Q: What are the two sequences?

A: The target is a DUF6916 domain-containing protein from Chloroflexota: MLDKMTKDSFEPYVNQIFNLDLDGQGLVPLQLTSVVSHPAYSGYQRAAPEGATLRQEGFTLTFRGPTRPALPQRMYNLAHESIGKLDMIFLVPVGEDGHGRIYEAVFN

The starting binder is an antibody Fv, numbered sequentially along each chain: VH: EVQLVQSGAEVKKPGESLKISCKGSGYSFTKHLIGWVRQMPGKGLEWMGIILPAINSIRYSPSFQGQVTISADKSISTAYLQWSSLKASDTAMYYCARGKSPDPTLHFWGQGTLVTVSS VL: DIQMTQSPSSLSASVGDRVTITCRASQSVDEELNWYQQKPGKAPKLLIYAADNLESGVPSRFSGSGSGTDFTLTISSLQPEDFATYYCQQDFPPPETFGQGTKVEVK

Backbone model:
Amino acid sequence: MLDKMTKDSFEPYVNQIFNLDLDGQGLVPLQLTSVVSHPAYSGYQRAAPEGATLRQEGFTLTFRGPTRPALPQRMYNLAHESIGKLDMIFLVPVGEDGHGRIYEAVFN
Amino acid sequence: EVQLVQSGAEVKKPGESLKISCKGSGYSFTKHLIGWVRQMPGKGLEWMGIILPAINSIRYSPSFQGQVTISADKSISTAYLQWSSLKASDTAMYYCARGKSPDPTLHFWGQGTLVTVSS
Amino acid sequence: DIQMTQSPSSLSASVGDRVTITCRASQSVDEELNWYQQKPGKAPKLLIYAADNLESGVPSRFSGSGSGTDFTLTISSLQPEDFATYYCQQDFPPPETFGQGTKVEVK
């Protein structure tokens, strides 16, 4: 299911809360703050007109969570009221700002 | 018994393309993160990037972004590292390694693939 | 990028010695610090993850400690199979970086 989702699957829910299930020990609220598209592939490759296979669109979800708990990078299970379950999200902490801890999930 | 078996050593010239492989066995391939690590001759370890095959989630070190392509073929439980145009400075040992789901920490390592690029 | 600096770069030791290797991060990495062992011609082997967790199958003479910027790998009584190069590696924040390595040689 996740491998078929696109930027449009998440964009309507920017600024909404996704709940992370911390292995049954409670829910950690993560606010989706942005969804940004990018080329799905990376690396130095010659572009050809038939390079349609090389122009798959990926996207990155950015979340803000509380400063505690500080979540290490790993795969997590998330849920959203409208989308439902989002299992096996590889979530990577990328920093903190004055409002919380920032995480990214990349979909290529 | 978890195993990661990498393709054999390569001798190439600058400007040639190359795709090396890492075949996983003894586990559910798509549910575990696969990382790539470079070791230049006589040097330390360098983290290159990581892929989650189940959802094709790929993250690169900035030093390697745009320099290599990481990919996977789920149907044959194989991850790949690929160059479109090799340089002499790409001469190195390349390791694939697997995390333990859900952990990305590299627990199981392939045997390495030596890539030699010389004119 | 976070620079990971190991000390010493190399050391000579005898079987039975207590060996201590340090790793300093240029900024806090919380507890997200791993230790690897590598012998010549072999792939790295994970010893310690998340600063102080011993990987399964690793002998109890290995231990890790620290948090933030300063971390230590200790071998309480060096064995013949422990002569190798040791690397620390941080995985917060991106990009992941390794220390330059510490070579432990026979005295």

Q: Where is the site?

A: It spans target strand residues including M75, F90 and V92, and loop residues including Q73, M88 and N108. The heavy-chain CDRs cover most of it, while light-chain CDR-L3 reaches target Q73 and P93. All structures and outcomes here are computed predictions, not measurements.

Q: Is the variant with heavy-chain A to N at position 54 and P to Y at position 102 worth synthesizing for tighter binding?

A: No, it is predicted to bind far worse, with no reliable pose. A54 only grazes the target, but P102 in CDR-H3 rests against target R74 and M75 and shares a backbone hydrogen bond with M75. Proline's rigidity may support that pairing, though neither change is isolated.

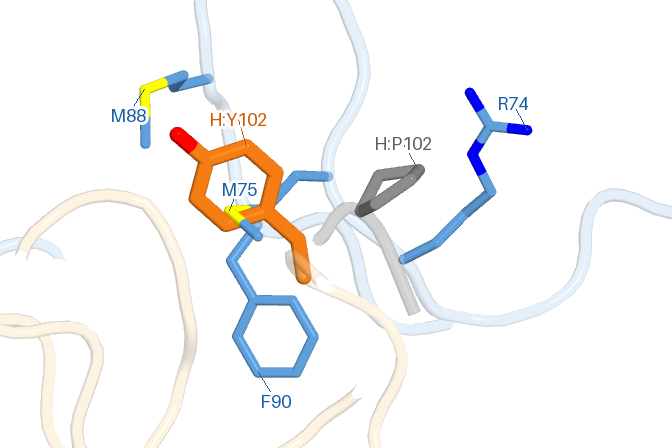
Heavy-chain P to Y at position 102, overlaid on the earlier pose near target R74 and M75, with the old side chain gray, the new orange and the target blue. These views use one predicted model apiece and draw its polar contacts as dashes; some don't hold up in repeat predictions, and the text doesn't count them.

Q: How do heavy-chain P to W at position 102 and P to L at position 104 stack up against the running best?

A: Far behind in predicted binding, again without a dependable pose. P104 normally lies against target Q73, R74 and F90. Replacing both prolines may loosen and crowd CDR-H3.

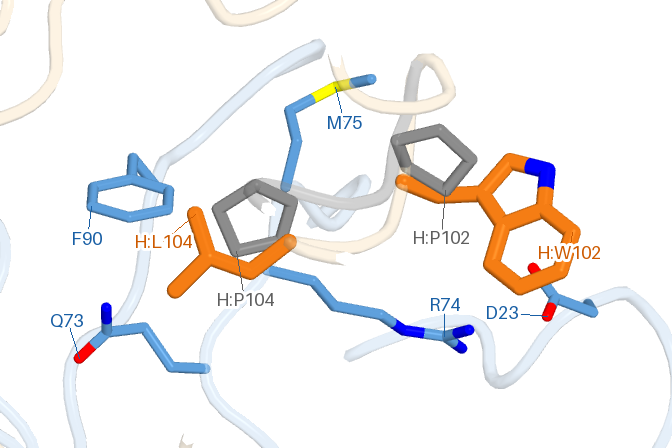
Heavy-chain P to W at position 102 and P to L at position 104, near target Q73, R74 and M75.

Q: After light-chain F to W at position 92, how well does it bind?

A: Probably far less well, and its placement is uncertain. F92 in CDR-L3 contacts target P93 and R101, and the larger ring may not fit the loop as it stands.

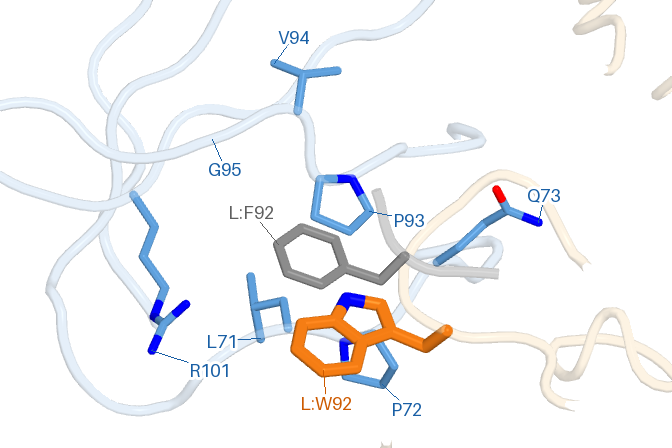
Light-chain F to W at position 92, near target P93 and R101.

Q: Does heavy-chain L to F at positions 33 and 52 hurt binding?

A: No, predicted binding is essentially unchanged. Like the leucines, F33 in CDR-H1 covers target M75 and F90, and F52 in CDR-H2 covers M75 and M88. The rings reach no new partners.

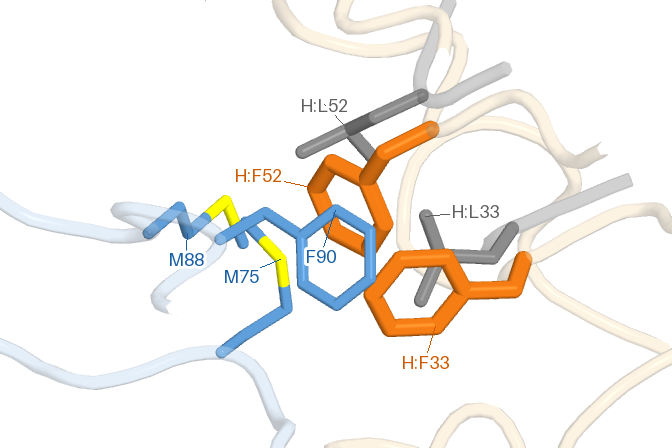
Heavy-chain L to F at positions 33 and 52, near target M75, M88 and F90.

Q: Rate heavy-chain L to M at position 52 with light-chain E to Y at position 96: helps, hurts, or neutral?

A: It hurts badly in the prediction, leaving no trustworthy pose. Light-chain E96 hydrogen-bonds to target Q73, and a bulky tyrosine may disrupt that, though the methionine could also be responsible.

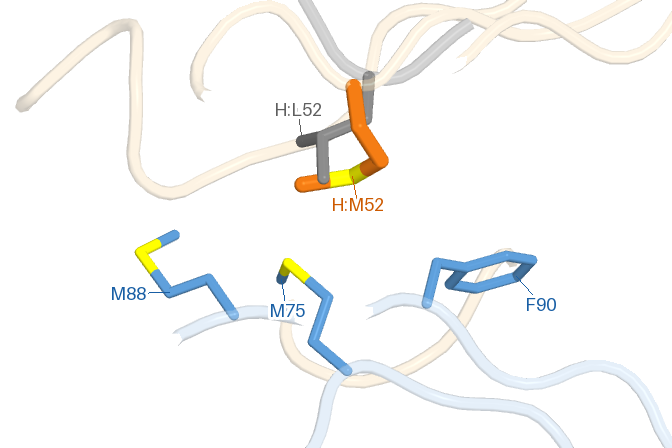
Heavy-chain L to M at position 52, near target M75, M88 and F90.

Q: Is light-chain F to W at position 92 with E to D at position 96 worth synthesizing?

A: Yes, it is predicted to bind far better and becomes the running best. W92 trades target R101 for A70, L71 and P72, keeps P93, and forms a backbone hydrogen bond with Q73. D96 still bonds to Q73, and heavy-chain D103 gains a salt bridge with target R74. Since tryptophan alone fares poorly, the shorter acid may let CDR-L3 settle differently.

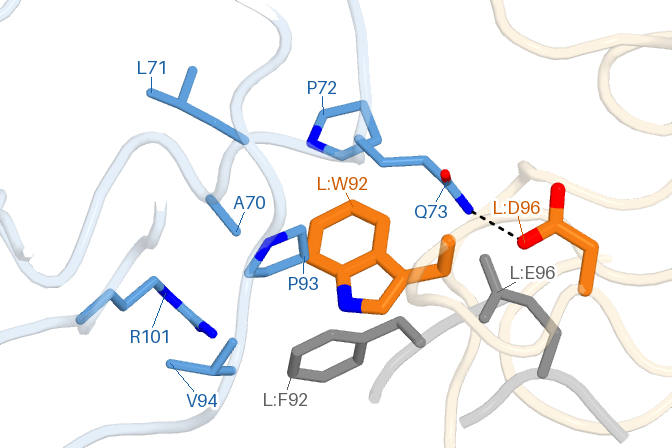
Light-chain F to W at position 92 and E to D at position 96, near target A70, L71, P72 and Q73.

Q: How does heavy-chain L to F at position 52 alone compare with the running best?

A: Far behind, by prediction. F52 still meets target M75 and M88, while heavy-chain K31 loses M88. That hardly explains the drop, and the earlier tolerance alongside F33 suggests context matters.

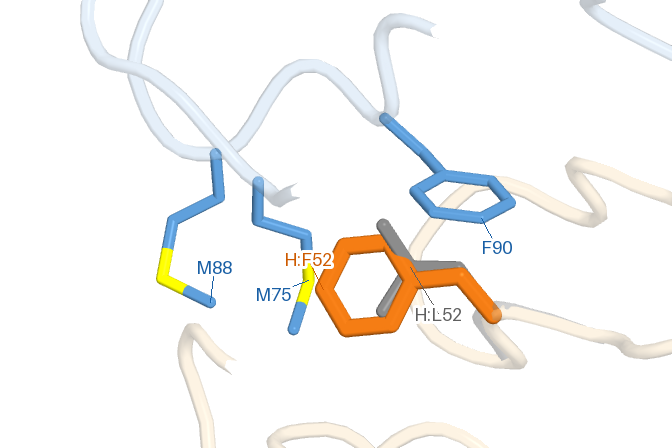
Heavy-chain L to F at position 52, near target M75 and M88.

Q: After heavy-chain K to F at position 31 and P to Y at position 102, how well does it bind?

A: Probably far less well, with no credible pose. K31 in CDR-H1 normally leans on target M88, but the recurring loss of P102 makes that change the likelier suspect.

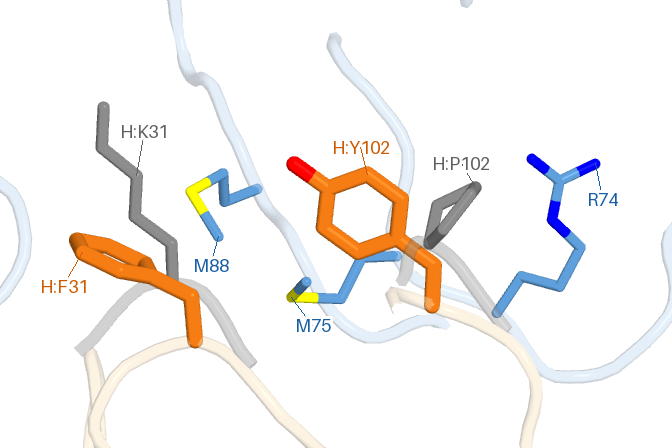
Heavy-chain K to F at position 31 and P to Y at position 102, near target R74, M75 and M88.

Q: Does heavy-chain P to Y at position 102 with light-chain W to Y at position 92 hurt?

A: Yes, predicted binding falls steeply and the pose is unresolved. Both replaced residues make backbone hydrogen bonds with the target. Every variant lacking P102 behaves this way, so little can be inferred about Y92.

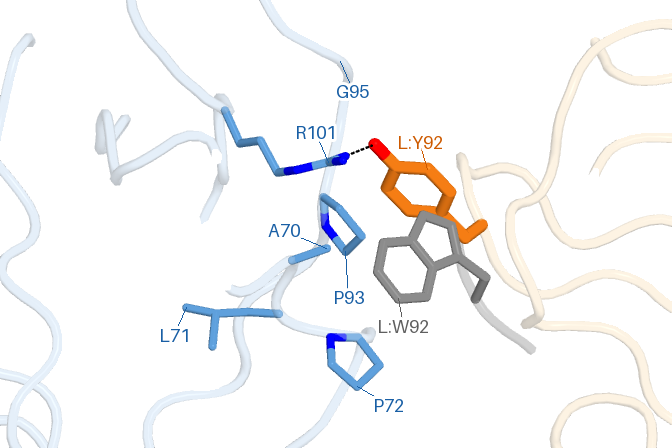
Light-chain W to Y at position 92, near target A70, L71, P72 and P93.

Q: How would you rate light-chain P to E at position 93?

A: It helps predicted binding and joins the running best. Both side chains merely brush target Q73 and P93. A distant hydrogen bond appears between heavy-chain N56 and target Y41, but the local contacts don't explain the gain.

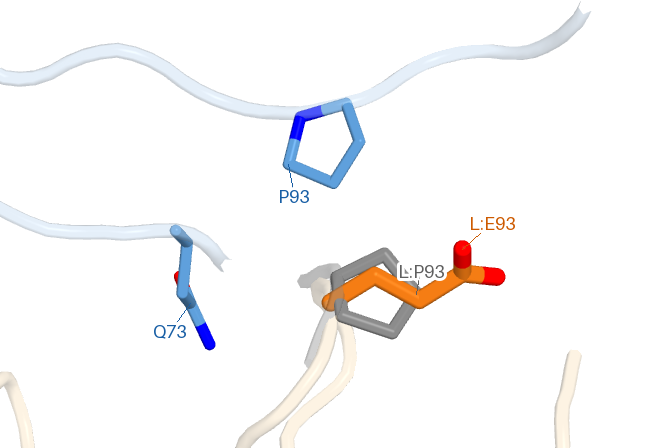
Light-chain P to E at position 93, near target Q73 and P93.

Q: Is heavy-chain D to G at position 103 with light-chain W to F at position 92 worth synthesizing?

A: Probably not; predicted binding looks unchanged. Glycine gives up the salt bridge to target R74, while F92 keeps tryptophan's contacts and adds target P93. Either the bridge matters little or the changes offset each other.

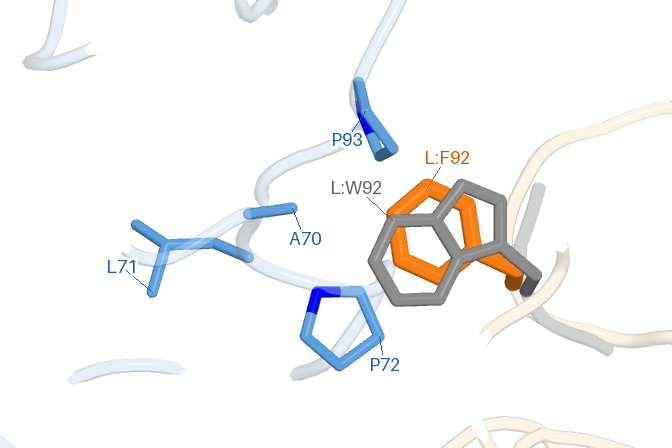
Light-chain W to F at position 92, near target A70, L71, P72 and P93.

Q: Where do heavy-chain P to A at position 104 and light-chain W to F at position 92 stand against the running best?

A: Roughly level in the prediction. Alanine retains proline's contact with target Q73, and F92 again covers target A70 through P72. With light-chain D96 present, either ring seems to serve.

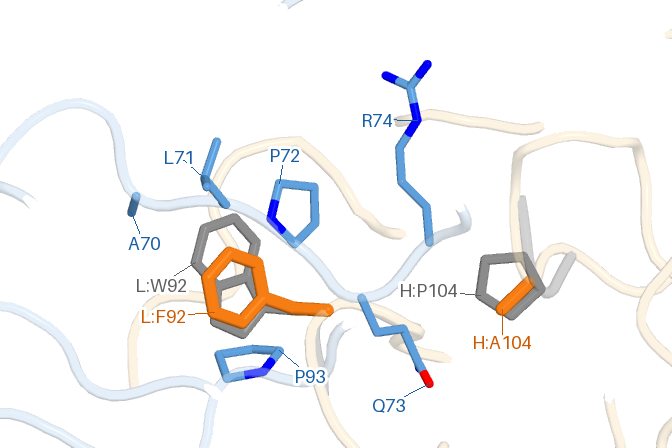
Heavy-chain P to A at position 104 and light-chain W to F at position 92, near target P72 and Q73.

Q: After heavy-chain T to R at position 30 and R to I at position 59, how well does it bind?

A: Probably about as well as before. Position 30 stays peripheral. In the running best, R59 in CDR-H2 touches target V92 and forms a salt bridge with E104. Isoleucine instead contacts target F90, V92 and V106, so hydrophobic packing may repay the lost charge pair.

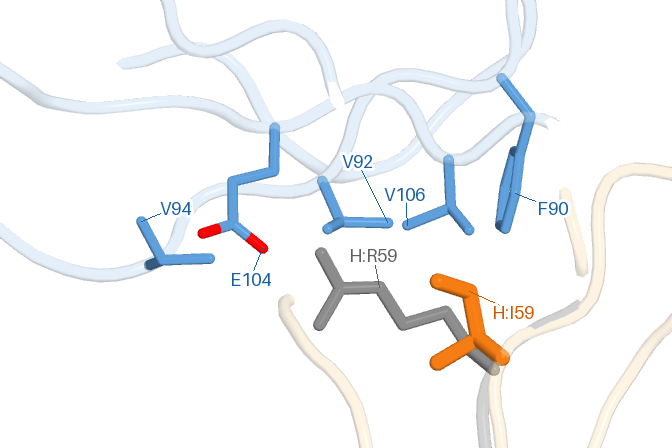
Heavy-chain R to I at position 59, near target F90, V92, E104 and V106.

Q: Does heavy-chain I to Y at position 55 with light-chain D to S at position 91 hurt?

A: No, it improves predicted binding, and both changes enter the running best. Y55 in CDR-H2 keeps target L2 and F107, adds D3 and M88, and hydrogen-bonds to the D87 backbone in place of isoleucine's backbone bond to target R55. Light-chain S91 preserves a backbone bond to target Q73. Tyrosine's reach is a plausible cause, but it isn't tested alone.

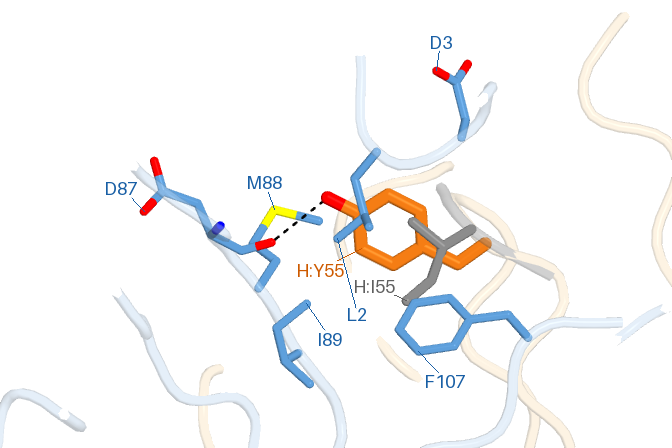
Heavy-chain I to Y at position 55, near target L2, D3, D87, M88 and F107.

Q: Rate heavy-chain S to D at position 101 with D to R at position 103.

A: Neutral, as modelled. D101 sits more closely against target M75 than serine does, while R103 replaces the salt bridge with a like charge resting against target R74. This again suggests the bridge is dispensable.

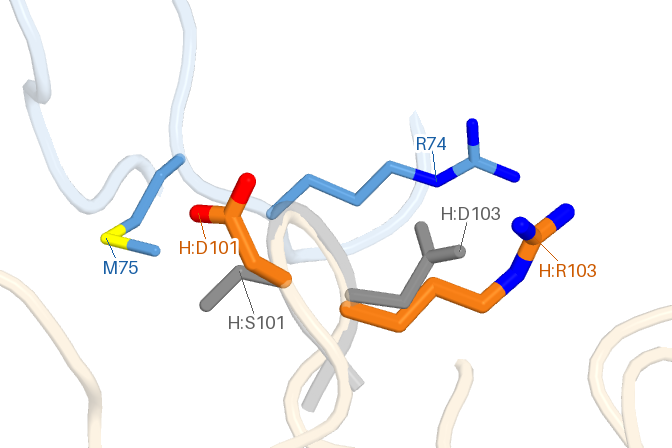
Heavy-chain S to D at position 101 and D to R at position 103, near target R74 and M75.

Q: Is heavy-chain S to M at position 57 with light-chain E to M at position 32 worth synthesizing?

A: Probably not; computed binding stays about the same. Heavy-chain M57 spreads over target I89, F90 and A105 through F107 but loses serine's hydrogen bond to the V106 backbone, perhaps an even trade. Light-chain M32 touches target P72 just as glutamate does.

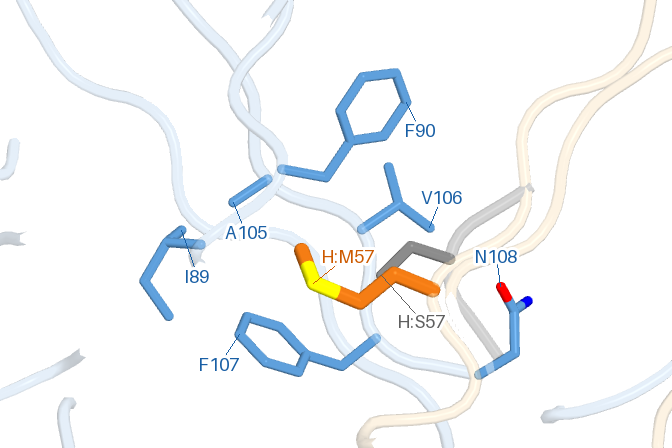
Heavy-chain S to M at position 57, near target I89, F90, V106 and F107.

Q: How does heavy-chain P to H at position 104 stack up against the running best?

A: Behind it in predicted binding. Histidine adds a hydrogen bond to target Q73, but heavy-chain P102 loses its packing on target M75, and D103 its salt bridge. Since alanine is tolerated, bulk may be displacing the loop.

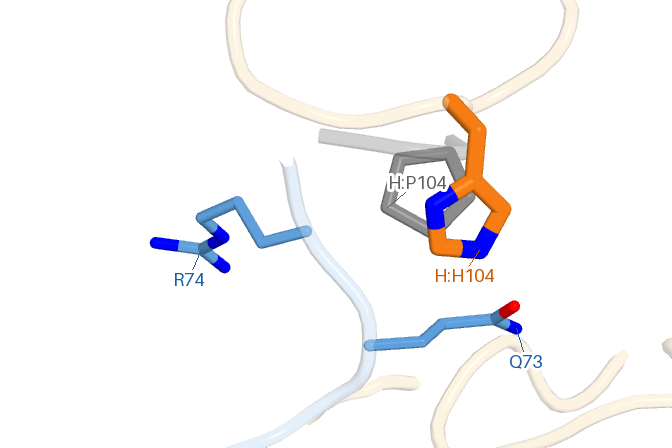
Heavy-chain P to H at position 104, near target Q73 and R74.

Q: Which design is best overall?

A: The one carrying heavy-chain Y55 and light-chain S91, W92, E93 and D96. It has a confidently modelled interface and far better predicted binding than the start: VH: EVQLVQSGAEVKKPGESLKISCKGSGYSFTKHLIGWVRQMPGKGLEWMGIILPAYNSIRYSPSFQGQVTISADKSISTAYLQWSSLKASDTAMYYCARGKSPDPTLHFWGQGTLVTVSS VL: DIQMTQSPSSLSASVGDRVTITCRASQSVDEELNWYQQKPGKAPKLLIYAADNLESGVPSRFSGSGSGTDFTLTISSLQPEDFATYYCQQSWEPPDTFGQGTKVEVK

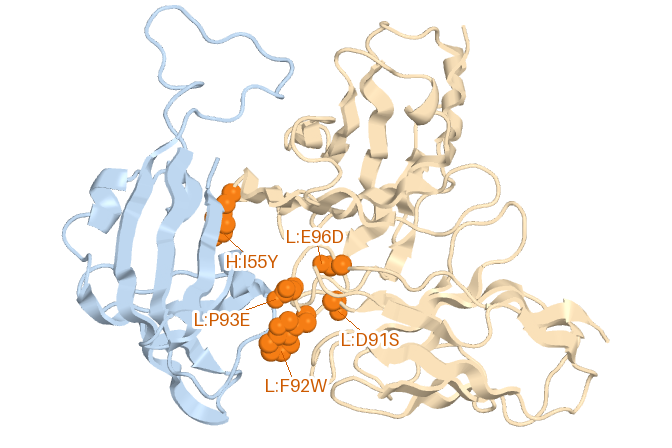
The final complex, with the target pale blue, the binder pale orange and the changed side chains as orange spheres.

Q: What does this target want from a binder?

A: The predictions favor hydrophobic cover for target M75, M88 and F90 from heavy-chain L33, I50 and L52, with P102 pairing along the M75 backbone. They favor light-chain W or F at position 92 against target A70 through P72, with the short acid D96 bonding to Q73. Heavy-chain Y55, which offers both a ring and a hydroxyl, is favored together with light-chain S91, and light-chain E93 helps for unclear reasons. The salt bridges appear negotiable.

The predictions argue against large aromatics at heavy-chain 102, bulk at 104, F52 on its own, and light-chain W92 alongside E96.